Substitutions in an antibody against a tRNA ligase B5 domain

The target is the B5 domain of the phenylalanine--tRNA ligase beta subunit from Streptococcus thermophilus.

Target sequence: TEPVQVSTSLDYVNVRLGTELTFADIEDVFAKLGFGLTGDADRFTVSVPRRRWDISIQADLVEEIARIYGYEKLPT

Starting antibody Fv, numbered sequentially along each chain: VH: QITLKESGPTLVKPTQTLTLTCTFSGFSLSTGGIEASWIRQPPGKALEWLASIIVMDRKSYNPSLKSRLTVTKDTSKNQVVLTMTNMDPVDTATYYCARMENNALAYWGQGTLVTVSS VL: DIQMTQSPSSLSTSVGDRVTITCRASQDVKFFLAWYQQKPGKAPKLLIYDADSLQSGVASRFSGSGSGTDFTFTISSLQPEDVATYFCQQSLSLPTTFGQGTKLEIK

Here is the predicted structure of the unmutated complex.
Amino acid sequence: TEPVQVSTSLDYVNVRLGTELTFADIEDVFAKLGFGLTGDADRFTVSVPRRRWDISIQADLVEEIARIYGYEKLPT
Amino acid sequence: QITLKESGPTLVKPTQTLTLTCTFSGFSLSTGGIEASWIRQPPGKALEWLASIIVMDRKSYNPSLKSRLTVTKDTSKNQVVLTMTNMDPVDTATYYCARMENNALAYWGQGTLVTVSS
Amino acid sequence: DIQMTQSPSSLSTSVGDRVTITCRASQDVKFFLAWYQQKPGKAPKLLIYDADSLQSGVASRFSGSGSGTDFTFTISSLQPEDVATYFCQQSLSLPTTFGQGTKLEIK
Repeated sequence: TEPVQVSTSLDYVNVRLGTELTFADIEDVFAKLGFGLTGDADRFTVSVPRRRWDISIQADLVEEIARIYGYEKLPT
Repeated sequence: QITLKESGPTLVKPTQTLTLTCTFSGFSLSTGGIEASWIRQPPGKALEWLASIIVMDRKSYNPSLKSRLTVTKDTSKNQVVLTMTNMDPVDTATYYCARMENNALAYWGQGTLVTVSS
Repeated sequence: DIQMTQSPSSLSTSVGDRVTITCRASQDVKFFLAWYQQKPGKAPKLLIYDADSLQSGVASRFSGSGSGTDFTFTISSLQPEDVATYFCQQSLSLPTTFGQGTKLEIK
């Protein structure tokens, strides 16, 4: 039925991943996933299809961003 | 209802290694996205963040203490463990574990006072 | 590291008074600012997150405002149970850092 809306910020993502992603990088990730995206770097909201029951909080968005961006590209 | 409880020794001699365990109840650490932190508070002083386990089991440490700290997660026991080496009397403090929600530490354990003395 | 400086360091007021405590960050922390209450011998309790959002289960007399480097915490009408130390925390950058605290007492 209706998608789940999950919000976070670019700062939250970059601090957890140790990266310097831009909002354009975030847009690219969710475009590749086919998820809706609204907002900006300070706060963005992702429309998550119900088939992805594993994505419900902002930490889940960070994991998806990491997977699509590439785990091998993350600093240790 | 989510609760956290610290356990470990209350008295440690200088140079010894401190091991503290935080046990979570009412919630499973096997659920992804859980962020747990260790924070300490010397008597009468400000809180100091020590270490966190964050998304994807990545770890972060206070740079001033990084060489002395190790944090690990044991999902089968629903526990997070902090190890701090080479203890010194200045490390005497109440040690807390906490869980982050909404960019803030929403759940705290009761804390355990660790005294470092000969 | 981002230093968090609170003012005043202590405060003695009467029940029913409006209490204001400020927190200043040495660098811009945007809205990543939280306020905690800590009673003697107890763990901190989260009151305000994201600068101005009230934590679930927290009385409405508590509020927060501000962004960037200057933040304010307010108790609209002090109650006897509000005697505690209050402190702020920035969570924008690592290490996350805490203010030194403001001790609130009743006359």

Every structure and outcome here comes from prediction, and none has been measured.

Problem: Heavy Met56 rests against target Glu63, Ala66 and Tyr71. What does M56F do?

Solution: It brings a large predicted loss, and the mutant cannot be placed reliably on the target. A rigid aromatic ring may fit poorly where flexible methionine can adapt to the helical surface.

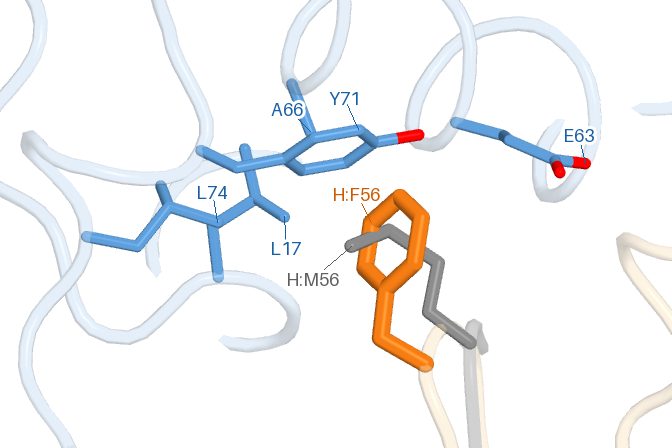
Heavy M56F beside target Glu63, Ala66 and Tyr71, with the old side chain gray, the new one orange and target residues blue. In every panel, a dashed line is a polar contact in that particular model; the discussion ignores those that don't recur across predictions.

Problem: Light Phe31 only grazes target Asp42. How does F31L fare?

Solution: The substitution is computed to be unfavorable. Leucine makes no lasting target contact, perhaps because it has less reach than the ring.

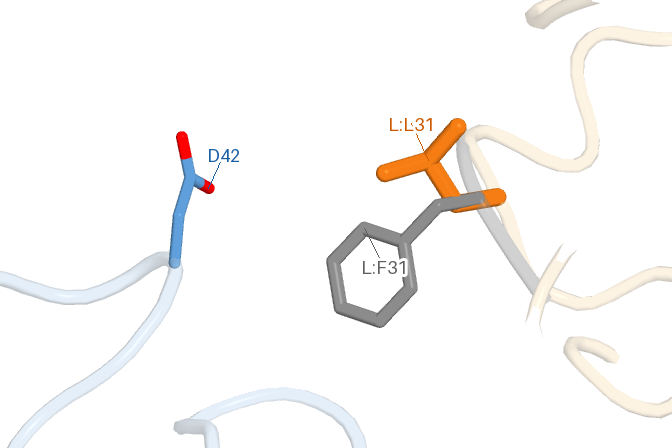
Light F31L near target Asp42.

Problem: Return to heavy Met56, against target Glu63, Ala66 and Tyr71. What about M56L?

Solution: This is predicted to improve binding, and the mutant becomes the working design. Leucine keeps the contacts with Glu63 and Tyr71, though not Ala66. It plausibly supplies nonpolar surface with less flexibility than methionine and less bulk than phenylalanine.

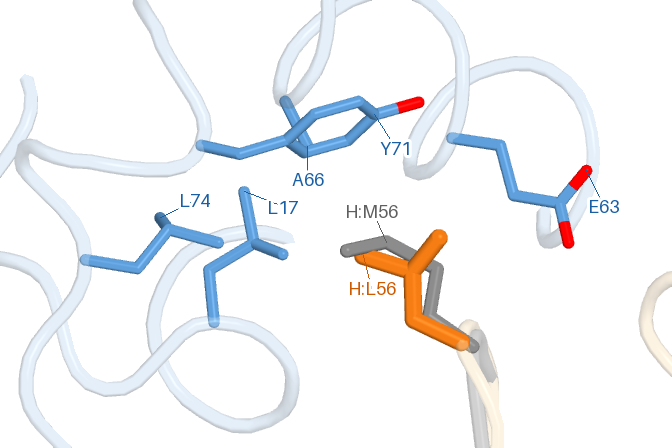
Heavy M56L beside target Glu63, Ala66 and Tyr71.

Problem: Light Phe31 still just brushes target Asp42. What follows from F31W?

Solution: A large predicted gain follows, and tryptophan joins the working design. It lies against target Thr8, Ser9 and Arg43. Light Lys30 adds contacts with target Ser9 and Asp42, while light Phe32 trades target Asp11 for Ser9. The larger ring system probably spans a gap that phenylalanine and leucine leave open.

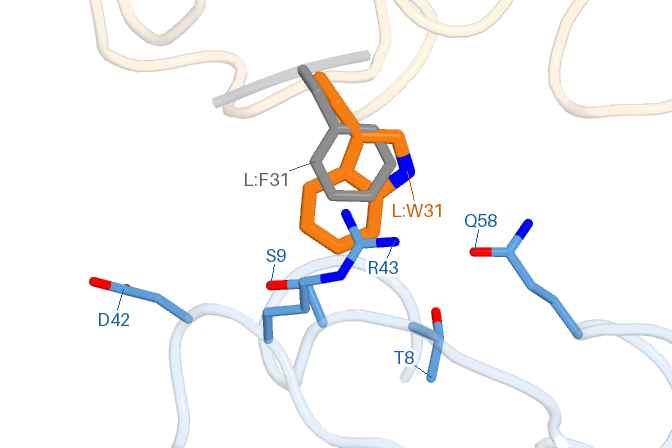
Light F31W near target Thr8, Ser9 and Arg43, with the old binder laid onto the new pose.

Problem: Heavy Glu35 forms a salt bridge with target Arg16. How does E35W compare?

Solution: It is expected to hurt badly. Tryptophan touches target Arg16, Ala59, Val62 and Glu63 and hydrogen bonds to Glu63, and heavy Asn103 reaches target Tyr12 and Gln58. However, heavy Val55 loses target Arg16 and Val62, and heavy Leu56 loses target Glu63. The bulky ring seems to make its contacts at its neighbors' expense.

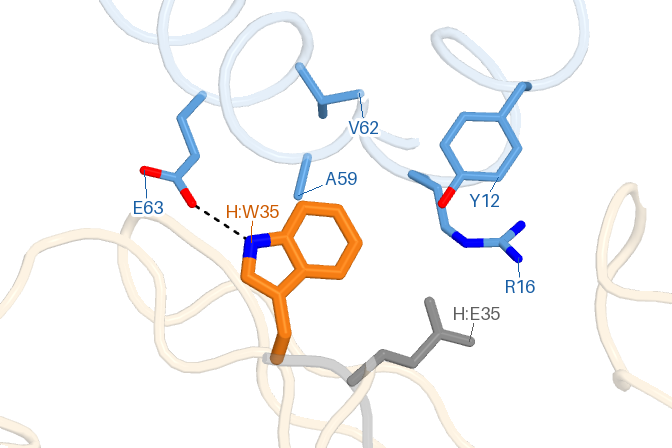
Heavy E35W among target Arg16, Ala59, Val62 and Glu63.

Problem: Heavy Gly33 skims target Ala59 and Glu63. What happens with G33R?

Solution: Predicted binding is about the same, so glycine stays. Arginine meets target Ile57 and forms a salt bridge with target Asp60. The cost of ordering and desolvating a long charged side chain may cancel the benefit.

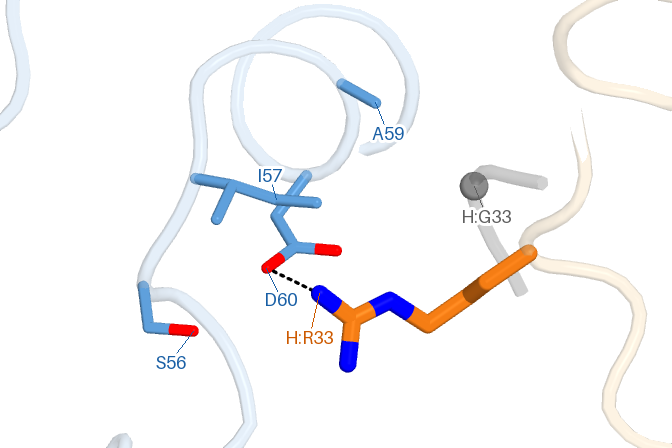
Heavy G33R near target Ile57 and Asp60.

Problem: Heavy Val55 nestles against target Arg16, Val62 and Glu63. What is the effect of V55N?

Solution: It is predicted to impair binding severely. The antibody shifts, with asparagine hydrogen bonding to target Asp60 and heavy Arg58 pairing with target Glu63. Target Arg16 leaves heavy Glu35 and Ile54 and meets light Leu94, while heavy Leu56 loses target Glu63. A polar amide probably cannot replace the nonpolar packing of valine.

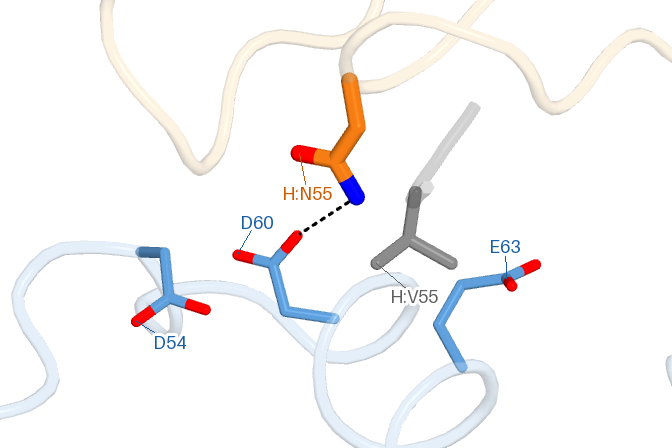
Heavy V55N near target Asp54, Asp60 and Glu63, with the old binder laid onto the new pose.

Problem: Heavy Ala36, Ser60 and Glu101 have no consistent contact with the target. What do A36V, S60A and E101D do together?

Solution: The combination is computed to be favorable, and all three enter the working design. The new residues make no consistent contact either, so their contacts do not explain the result. An effect on loop support is possible, but no single substitution can be credited.

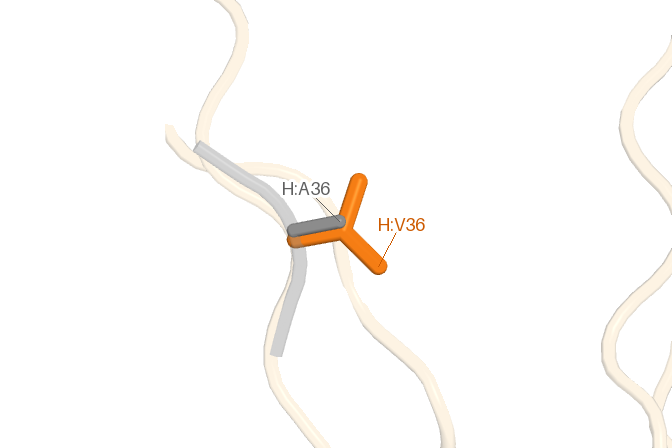
Heavy A36V, with no target residue close enough to draw.

Problem: Heavy Leu56 touches target Glu63 and Tyr71, heavy Asp101 has no regular target partner, and light Trp31 covers target Thr8, Ser9 and Arg43. What comes of heavy L56I and D101E with light W31F?

Solution: The result is a large predicted loss. Isoleucine keeps leucine's partners, but phenylalanine only brushes target Asp42 and Arg43. Light Lys30 loses its packing against target Asp42, light Phe32 loses target Tyr12, and light Ser91 loses a backbone hydrogen bond to target Arg16. Given the earlier F31W mutant, removing tryptophan likely contributes, though the other substitutions may too.

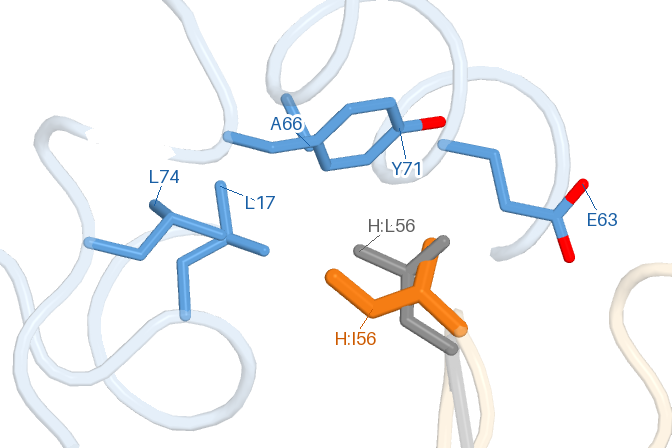
Heavy L56I beside target Glu63 and Tyr71.

Problem: Heavy Val55 now contacts target Val62 and Glu63. Light Lys30 touches target Ser9 and forms salt bridges with Asp11 and Asp42, while light Trp31 lies on target Thr8, Ser9 and Arg43. How does heavy V55T fare with light K30N and W31L?

Solution: The set is predicted to be very harmful, and no dependable binding arrangement emerges. Added polarity at heavy 55, lost charge at light 30 and reduced reach at light 31 could each play a part.

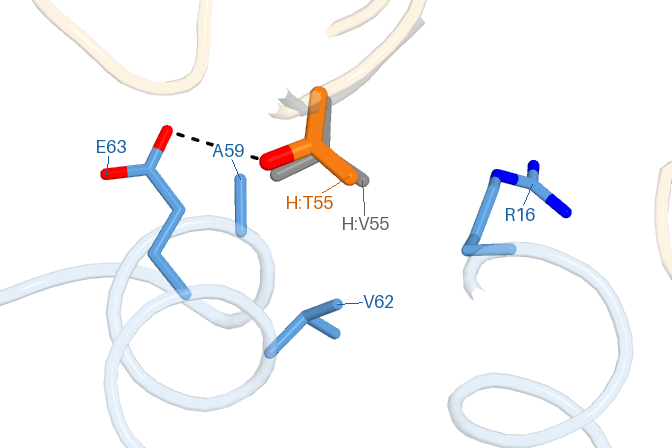
Heavy V55T near target Arg16, Val62 and Glu63.

Problem: Heavy Ile54 leans on target Arg16. What does placing an acid there, with I54D, do?

Solution: It is computed to be strongly unfavorable. Aspartate hardly reaches Arg16, and the salt bridge from heavy Glu35 disappears. Heavy Val55 loses target Val62, and light Phe32 trades target Ser9 for Gln58. Arginine offers packing surface as well as charge, and this position apparently relies on the packing.

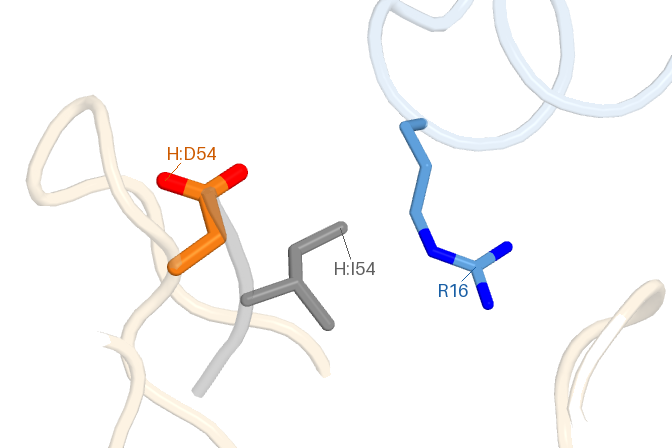
Heavy I54D beside target Arg16.

Problem: Heavy Ile54 touches target Arg16, and heavy Leu56 touches target Glu63 and Tyr71. Light Leu92 lies against target Asp11 and Tyr12, with a backbone hydrogen bond to Arg16. What about heavy I54L and L56F with light L92F?

Solution: Together they are expected to hurt greatly. The modelled complex is too uncertain to read contacts from. Phenylalanine at heavy 56 is a suspect after M56F, but its share cannot be separated here.

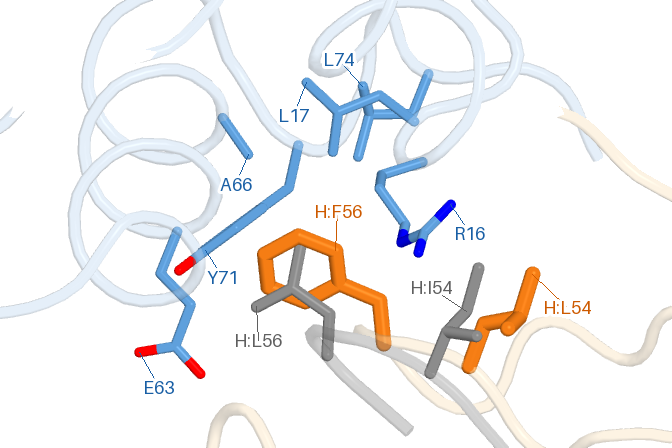
Heavy L56F and I54L near target Arg16, Glu63 and Tyr71.

Problem: Light Trp31 covers target Thr8, Ser9 and Arg43, light Leu92 engages target Asp11, Tyr12 and Arg16, and light Ser93 grazes target Val15. Where do W31S, L92F and S93I lead?

Solution: They lead to a steep predicted loss, with no trustworthy placement of the antibody. Serine probably cannot cover the surface that tryptophan does, and the two bulkier replacements may add crowding.

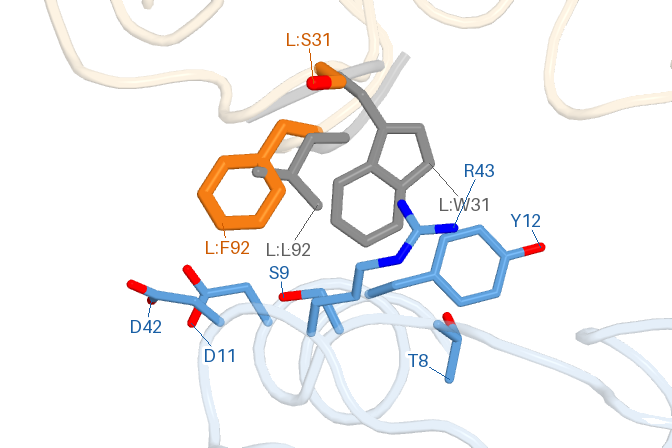
Light L92F and W31S near target Ser9, Asp11, Tyr12 and Arg43, with the mutant laid onto the earlier design's pose.

Problem: Heavy Leu56 sits against target Glu63 and Tyr71. What does L56Y, with its ring and hydroxyl, do?

Solution: It is predicted to impair binding sharply. Tyrosine contacts target Glu63, Ala66 and Tyr71, hydrogen bonding to Tyr71 and the Glu63 backbone. Heavy Gly33 and Asn103 gain hydrogen bonds too, but heavy Arg58 exchanges the backbone of target Leu17 for that of Val15, and light Leu92 loses its bond to target Arg16. Accommodating a ring here may distort the wider interface.

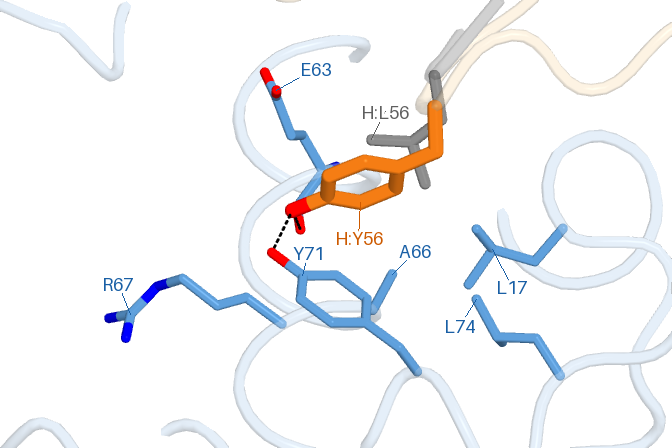
Heavy L56Y beside target Glu63, Ala66 and Tyr71.

Problem: Heavy Glu35 pairs with target Arg16. What happens when E35D shortens the acid?

Solution: The change is predicted to be harmless but no real help, so glutamate stays. Aspartate holds no lasting target contact. The salt bridge therefore seems dispensable, which suggests that bulk is the trouble with E35W.

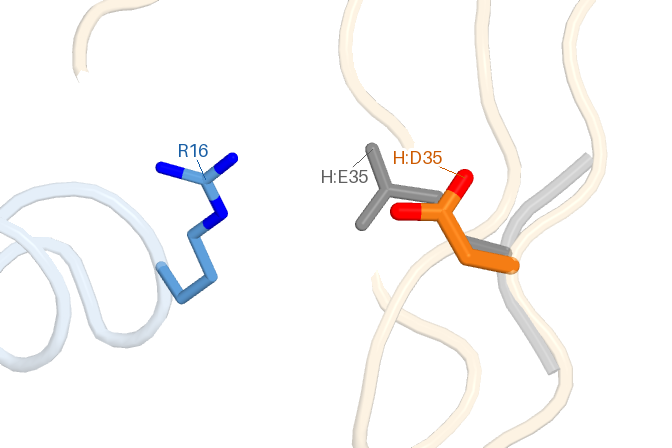
Heavy E35D near target Arg16.

The best design overall carries heavy A36V, M56L, S60A and E101D with light F31W. It shows a large predicted gain over the start, and its interface is modelled with confidence.

Final sequence: VH: QITLKESGPTLVKPTQTLTLTCTFSGFSLSTGGIEVSWIRQPPGKALEWLASIIVLDRKAYNPSLKSRLTVTKDTSKNQVVLTMTNMDPVDTATYYCARMDNNALAYWGQGTLVTVSS VL: DIQMTQSPSSLSTSVGDRVTITCRASQDVKWFLAWYQQKPGKAPKLLIYDADSLQSGVASRFSGSGSGTDFTFTISSLQPEDVATYFCQQSLSLPTTFGQGTKLEIK

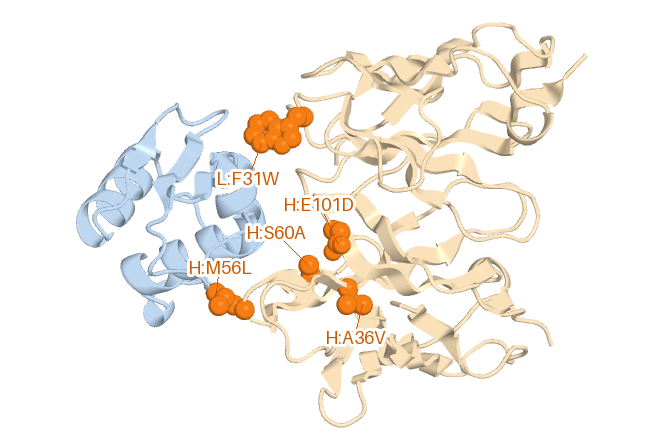
The final complex, with the target pale blue, the binder pale orange and side chains that differ from the start as orange spheres.

On the light chain, the predictions favor a large aromatic at 31, where tryptophan reaches target Thr8, Ser9 and Arg43. Around it, the favored design keeps light Lys30 paired with target Asp11 and Asp42, light Phe32 and Leu92 against target Tyr12, and light Leu94 against target Val15, although none of these is tested alone.

On the heavy chain, they favor aliphatic side chains: Ile54 against target Arg16, Val55 against target Val62 and Glu63, and Leu56 against target Glu63 and Tyr71. Heavy Arg58, never varied, hydrogen bonds to the target backbone, and either acid serves at heavy 35. The predictions argue against aromatic rings at heavy 35 or 56, aspartate at heavy 54, asparagine at heavy 55 and smaller side chains at light 31. New contacts appear to be worth little when they displace the packing already there.